# Mutating a minibinder against THEM4

The target was acyl-coenzyme A thioesterase THEM4 from Pleomorphomonas.

Target sequence: MKGARMYDTEGLSITGTPCPDDAPCAVKSYEETRKAHLGCMVCGEGGPDAPAFGLRFIPDPAGGVLATFRTARRYQGYAGILHGGVISTLLDAAMVHCLFARGVTAVTAEMTVRFLREVPVDCDVCVGATLIGERHGVFQAVASLSRGGTRFAVAKGKFCRSVR

Starting binder: GVFGLTEESFRGMSPAQLRFTISQIIILPFFFLWELGESEEIVDEMYRELAQDLSQEELFELAMRFSREMNRLRRKWERSQ

In silico complex, binder last:
């Protein structure tokens, strides 16, 4: 789905801003990187045997990203509750895409997730991430999964630049 | 860094741009508080404040205040490193 609205803490008025003619270089570089990633389980198009989550992250010029995800029963762990592995996948993807927005290809070296509240299925949630810094080729990033004024889960991670 | 934005930067933003920017700002404080081993209650308050139906002026003031709080926490975390 192209052009989906994003970044609404209430899930009601998410607006996806199209890339303007004079978009910052980081935004354009991100779109090029994302297109090379079309097979991704999270941000790719998917297929009949492995449907993608359909996330489209909106990068900002400062290197952060946000996306909206519609939870559903096919992603549940316990009945009605979003699987913790799916939550972890969303948080990891957000942090990796935060690096993509800076033109950095990296692999996850470690991630710590805190699960604060159960996430119900059949709702819209917002996942976002931003870069903390870089030291010796290792990038630190942070991510949050929320809806409205409620935080469901948070993560911090370390990512190593891929030399490929 | 990523939040080298000035007061003048925020003045030039639409309400949608302010909400996007603030939503990026408020992700960071929980990391600094987590690393410092301090209470994260203020982060839940930030999320609740941003969830309100806010005018452009209110969003501008929120951006300024949250940016100051985030920078203060970042400096504290940096000293602890």
């Amino acid at each position: 789905m192209k052009g989906a609205r994003m970044y609404d803490t209430e899930g009601l008025s998410i607006t996806g801003t199209p890339c303007p003619d004079d978009a910052p270089c980081a935004v354009k570089s991100y779109e090029e990187t994302r297109k090379a990633h079309l097979g991704c389980m999270v941000c790719g198009e998917g297929g009949p045997d492995a449907p993608a989550f359909g996330l489209r992250f909106i990068p900002d010029p400062a290197g952060g990203v946000l996306a909206t995800f519609r939870t559903a029963r096919r992603y549940q762990g316990y009945a009605g509750i979003l699987h913790g592995g799916v939550i972890s996948t969303l948080l990891d993807a957000a942090m990796v895409h935060c690096l993509f927005a800076r033109g950095v290809t990296a692999v996850t070296a470690e991630m710590t997730v805190r699960f604060l509240r159960e996430v119900p299925v059949d709702c819209d949630v917002c996942v976002g991430a931003t870069l903390i810094g870089e030291r010796h080729g290792v990038f630190q990033a942070v991510a949050s999964l929320s809806r409205g004024g409620t935080r469901f889960a948070v993560a911090k991670g370390k990512f190593c630049r891929s030399v490929r | 860094g990523v939040f080298g934005l000035t007061e003048e930067s925020f003045r030039g933003m639409s309400p949608a741009q302010l909400r996007f920017t603030i939503s990026q700002i408020i992700i960071l404080p929980f990391f600094f508080l987590w690393e410092l081993g301090e209470s994260e209650e203020i982060v839940d308050e930030m999320y609740r404040e941003l969830a309100q139906d806010l005018s452009q002026e209110e969003l501008f003031e929120l951006a300024m205040r949250f940016s100051r709080e985030m920078n203060r926490l970042r400096r504290k975390w940096e000293r602890s490193q």

All structures and changes in binding were computed, not measured.

## Trial 1

The binder received Q24->D + A51->R. The predicted outcome was a large decline in binding. In helix 2, Q24 had touched target D60 and G64 and hydrogen-bonded to the V65 backbone; in helix 3, A51 had rested on target G148. The variant could not be placed reliably. An acid beside D60 or a bulky arginine against the glycine loop could have been responsible. The starting design remained the parent.

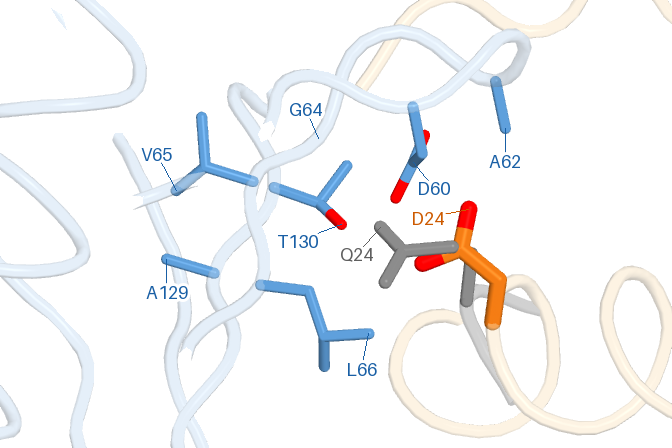
Q24->D near target D60, G64 and V65, with the old side chain gray, the new one orange and target residues blue. Each close-up shows one of several predicted models, with close polar atoms joined by dashes; only those that persist from model to model count as bonds in the text.

## Trial 2

With F30->E applied, predicted binding went up. The helix 2 phenylalanine had lain against target V142, A143 and V154. Glutamate kept the V154 contact, hydrogen-bonded to target S144 and formed a salt bridge with R151, while binder D44 gained one with target R117. This partly polar patch apparently suited an acid better than an aromatic ring. The variant became the parent.

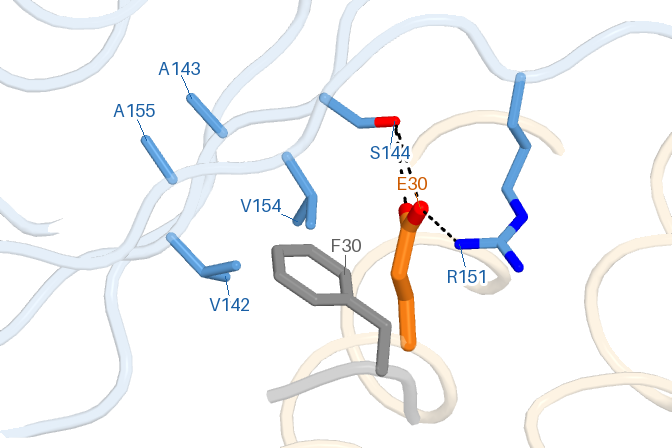
F30->E among target V142, S144, R151 and V154.

## Trial 3

Edited by E40->K + Y47->M, the binder was predicted to bind far less strongly. Loop residue E40 had formed salt bridges with target R114 and R151, whereas lysine only grazed L116. Y47, in helix 3, had hydrogen-bonded to target S144 and touched S146, G149 and R151; methionine held no lasting contact. The binder shifted. Both the charge reversal beside arginines and the missing tyrosine were plausible causes, and neither mutation was kept.

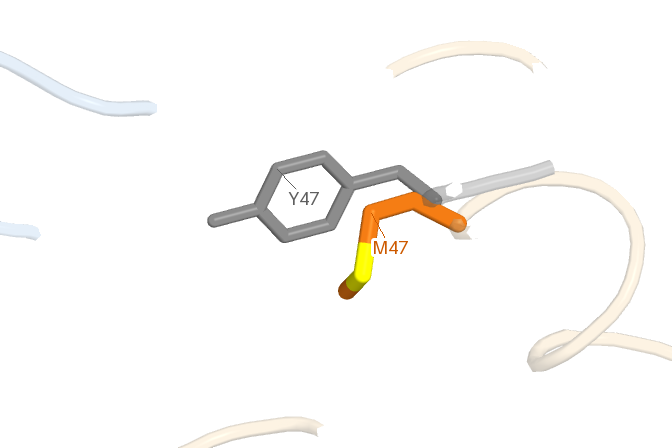
Y47->M, with the old binder overlaid on the new pose and no target residue near enough to draw.

## Trial 4

Looked at E30->Y + A51->T. Predicted call: greatly reduced binding. Tyrosine retained only target V154, giving up the glutamate's bonds to S144 and R151, and threonine lost the alanine's contact with target G148. In the shifted pose, binder E40 and V43 also lost hold of R151. A ring may again have fitted poorly at position 30, though the branched threonine could have contributed. The parent stayed.

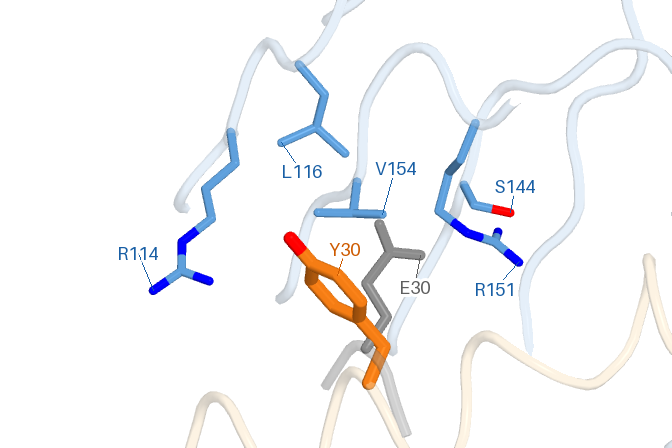
E30->Y near target S144, R151 and V154.

## Trial 5

The next change was F20->V + T21->I, both in helix 2. The predicted outcome was essentially unchanged binding. F20 had covered target I58, P59, D60 and L66; as the binder moved, the smaller valine met Y7 instead. Isoleucine reached target P61, where threonine had had no stable partner, and binder Q24 hydrogen-bonded to target D60. These gains may have offset the lost ring. The pair was not adopted.

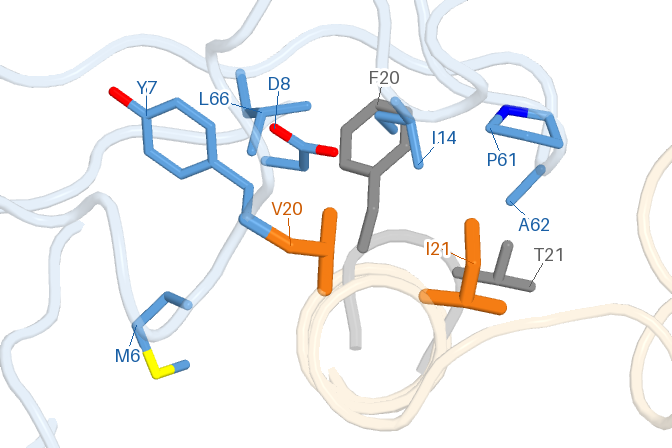
F20->V + T21->I with target Y7, P61 and L66.

## Trial 6

When G1->M + Q24->R was applied, predicted binding went down. The binder's first residue stayed off the target in both forms. In this parent, Q24 had hydrogen-bonded to the backbone of target A129; arginine exchanged that for a salt bridge with D60, and the pose moved. Complementary charge was not enough, perhaps because the long side chain was hard to accommodate. Both mutations were dropped.

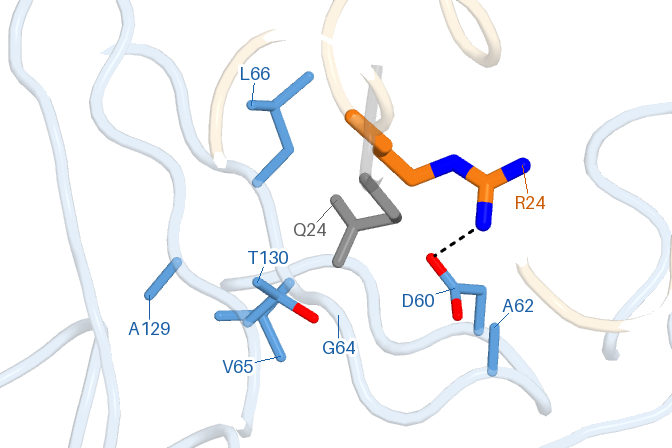
Q24->R near target D60, V65 and A129.

## Trial 7

Carrying Q24->S + L28->M, the binder was expected to bind more strongly. Serine hydrogen-bonded to target D60 in place of the A129 backbone. One helical turn along, methionine touched target T130 and I132, where leucine had reached only T130. The binder resettled, bringing its F32 onto I132 and its I27 onto target A143, although D44 lost target R117. A short polar residue and a flexible one may have eased helix 2 onto the target's strands, but their shares could not be separated. This became the parent.

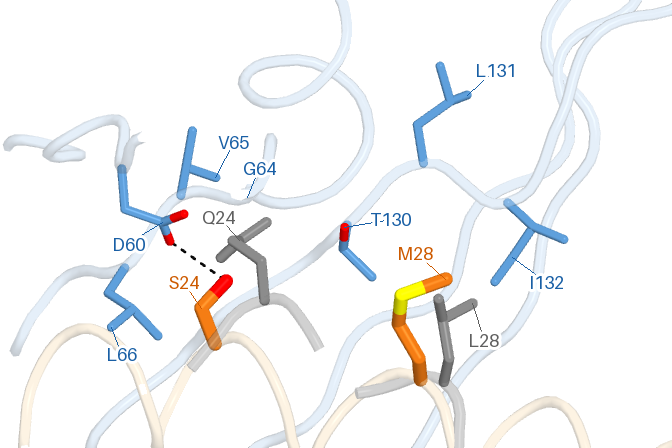
Q24->S + L28->M with target D60, T130 and I132.

## Trial 8

Looked at W77->N + E78->H, in helix 4. Predicted call: much weaker binding. W77 had leaned on target I132, which asparagine did not reach, and position 78 had no persistent contact before or after. The pose changed, and binder F32 also left I132. Uncovering this hydrophobic residue was a likely cost, though the histidine's effect was unknown. The parent was retained.

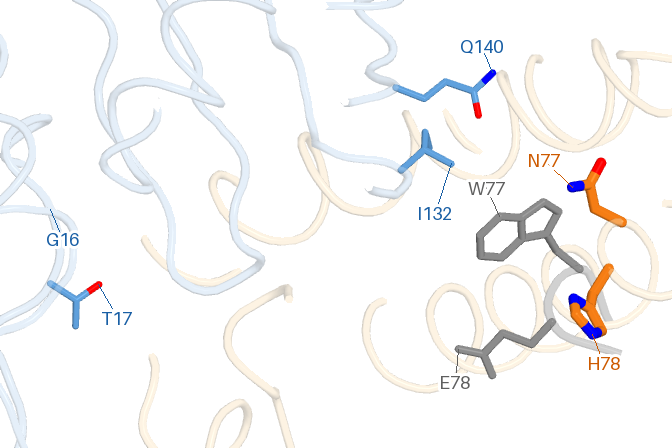
W77->N + E78->H near target T17, I132 and Q140.

## Trial 9

A single mutation, M70->W, was made in helix 4. The predicted outcome was a decline in binding. Neither side chain held on to the target, yet the binder moved: its F20 gained target L12 and its F32 lost I132. Direct contacts did not explain the result; the larger ring may have disturbed the binder's own helix packing. M70 was kept.

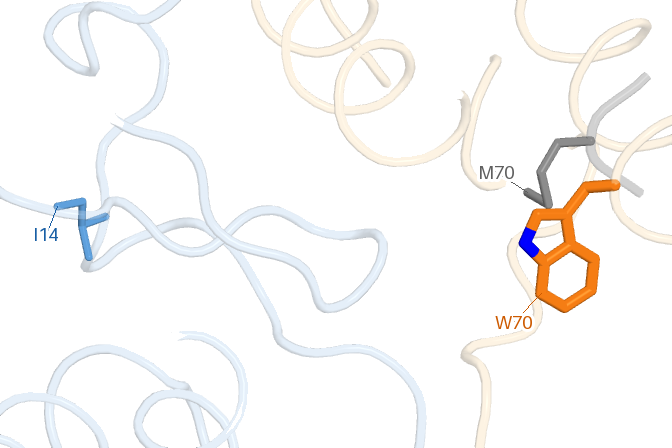
M70->W near target I14.

## Trial 10

With M28->A + E30->A applied, predicted binding rose. A28 only brushed target T130, I132 and V142. A30 gave up the hydrogen bond to target S144 and the salt bridge with R151, staying in light contact with R151 and V154. The pose adjusted, and binder F20 gained target L12. The mostly lost contacts did not account for the improvement. Alanine favors helices, and the smaller side chains may have let neighboring residues seat better. Both mutations passed into the new parent.

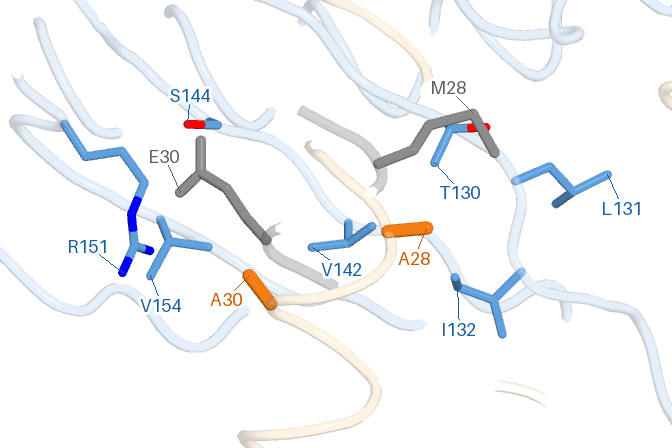
M28->A + E30->A facing target T130, I132, S144, R151 and V154.

## Trial 11

Edited by I27->W + A28->L, the binder was predicted to hold the target far less tightly. I27, in helix 2, had spanned two target strands, at G128 to T130 and V142 to S144. Tryptophan kept only A129, V142 and S144, while leucine touched T130. The binder was displaced, its L5 and M13 leaving target P61 and its F20 leaving L12. The added bulk probably propped the helix away from the surface. The pair was discarded.

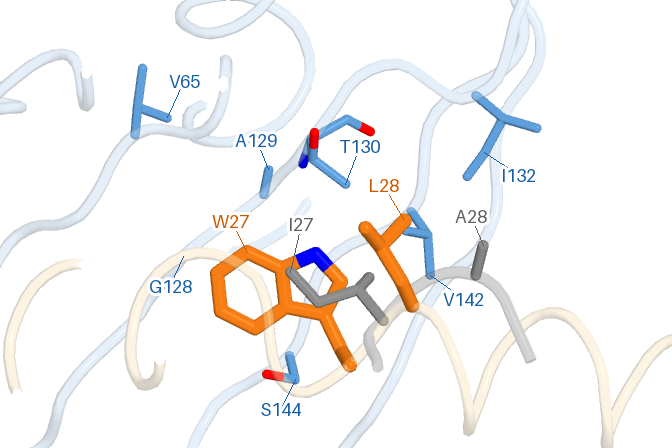
I27->W + A28->L against target A129, T130, V142 and S144.

## Trial 12

Looked at A30->Q + R74->S. Predicted call: little effect on binding. Glutamine hydrogen-bonded to target S144 and R151 and touched V154, considerably more than alanine had done. In helix 4, serine lost the hydrogen bond from R74 to the backbone of target I132. Gain and loss may have cancelled, or neither may have mattered much. The parent was unchanged.

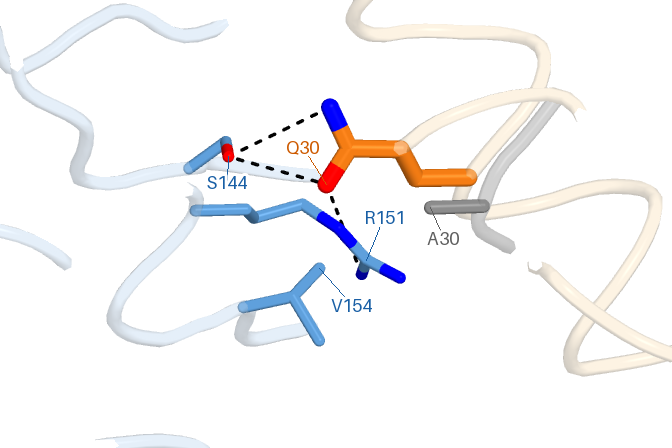
A30->Q beside target S144, R151 and V154.

## Trial 13

The binder was given A28->I + E40->W. The predicted outcome was a steep decline in binding. Isoleucine made fuller contact with target T130 and I132. Tryptophan lay against target R114 and V154 but could not replace the glutamate's salt bridges to R114 and R151. The pose moved, pulling binder L5 and M13 off target P61. As in trial 3, removing E40 accompanied a large loss, though crowding at position 28 was also possible. Neither mutation was carried forward.

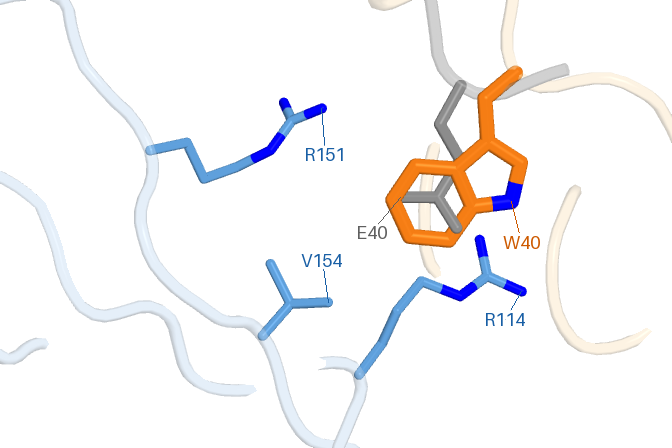
E40->W with target R114, R151 and V154.

## Trial 14

When F31->I + W77->L was applied, predicted binding fell sharply. F31, in helix 2, had touched target I132, V142 and K156; isoleucine traded I132 for V154. Leucine at 77 also failed to reach I132, and binder R74 lost its backbone bond there as the pose shifted. Both replacements were hydrophobic, suggesting that this site needed the reach of at least one of the aromatic rings. The parent stood.

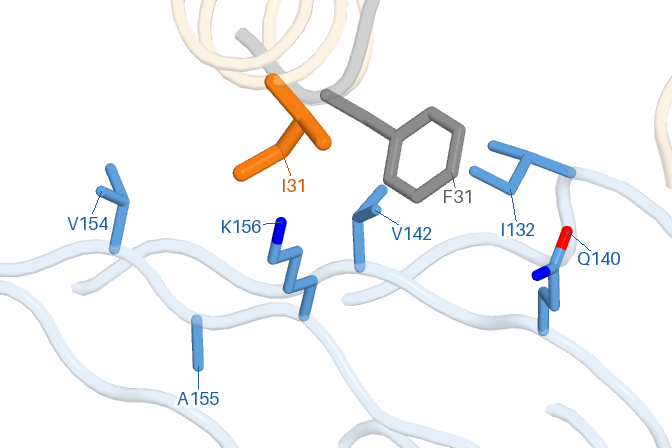
F31->I among target I132, V142, V154 and K156.

## Trial 15

With F31->Y + A51->G, the binder was expected to bind much less strongly. No dependable pose emerged, so the new contacts were unknown. Tyrosine added a hydroxyl to a ring that had sat beside hydrophobic target I132 and V142. Glycine removed the methyl group that had met target G148 and may have loosened helix 3. Either could have done the damage, and both were set aside.

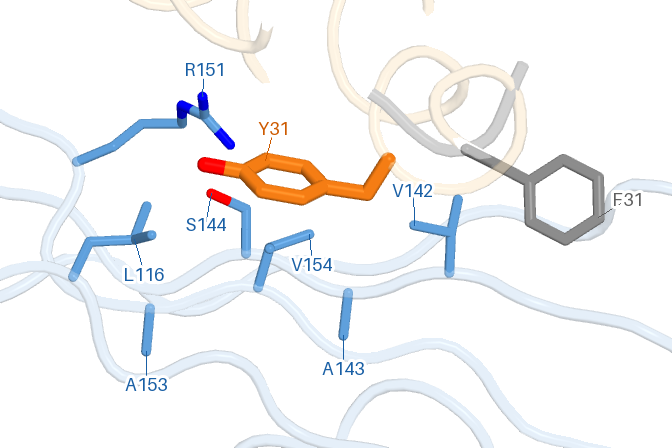
F31->Y, with the variant overlaid on the earlier design's pose, near target V142, S144 and V154.

## Trial 16

Looked at V43->Q, in helix 3. Predicted call: greatly weakened binding. Valine had rested against target R151, and glutamine kept that contact and added a hydrogen bond. However, the binder shifted, separating its F20, S23 and R48 from target P59, L66 and G149, respectively. A compact nonpolar residue here seemed to support the overall fit in a way the extra bond could not replace. V43 stayed.

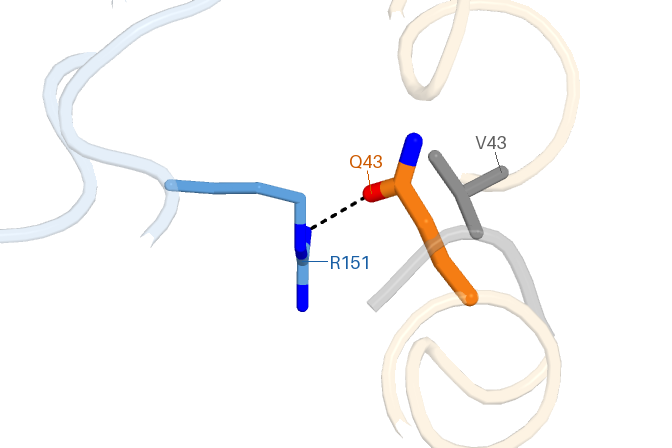
V43->Q beside target R151.

## Trial 17

The change V2->I + F3->Y was made in the binder's N-terminal loop. The predicted outcome was about the same binding. Isoleucine reached target I132, whereas valine had had no regular contact, and the ring at position 3 moved from target G63 to A62. This end of the chain appeared to tolerate conservative substitutions without profiting from them. The parent was kept.

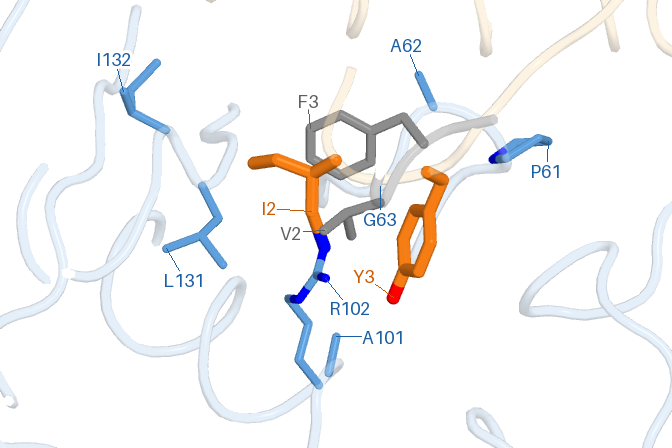
V2->I + F3->Y near target A62, G63 and I132.

## The resulting design

The best design came from trial 10 and differed from the start by Q24->S + L28->A + F30->A. It was predicted to bind far better than the starting binder, with a confidently modelled interface.

Final binder: GVFGLTEESFRGMSPAQLRFTISSIIIAPAFFLWELGESEEIVDEMYRELAQDLSQEELFELAMRFSREMNRLRRKWERSQ

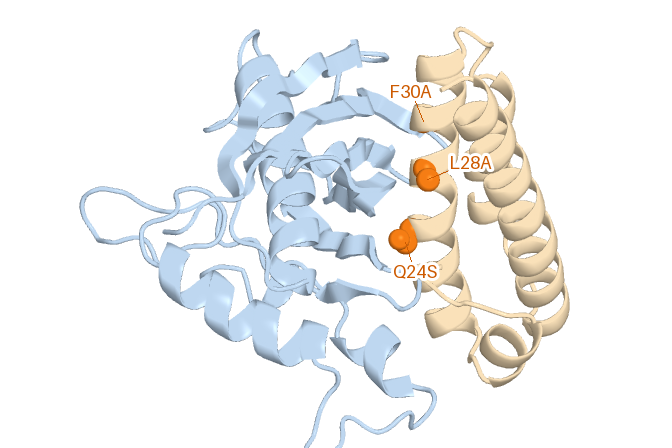
The final complex, with the target pale blue, the binder pale orange and the side chains that differ from the start as orange spheres.

## What the target wants

The predictions favored a binder that laid helix 2 across the target's strands, with hydrophobic residues separated by small ones. Binder I27 spanned target T130 and V142, while F31, F32 and W77 gathered around target I132. Binder F20 covered the target's I58 to P61 stretch and L66, although a variant replacing it broke even. Small residues did best at binder positions 24, 28 and 30: serine facing target D60, then alanine at the other two. Glutamate at 30 also beat the original phenylalanine, but its bonds proved dispensable.

The target's basic patch was matched by acids, with binder E35 at K156, E40 at R114 and R151, and D44 at R151. Binder W34 lay against target R114 and K156, and Y47 bonded to target S144. Compact, nonpolar V43 and A51 faced target R151 and G148. W34, E35 and D44 were never mutated, and most other positions changed only in pairs, so their individual importance remained an inference.

The predictions disfavored adding bulk at binder positions 27 and 28, aromatic rings at 30, charged residues at 24, and replacing E40, Y47, A51 or the rings near target I132. The clearest warnings were the single mutations V43->Q and M70->W: predicted binding suffered despite an added hydrogen bond in one, and without any steady target contact at the mutated site in the other.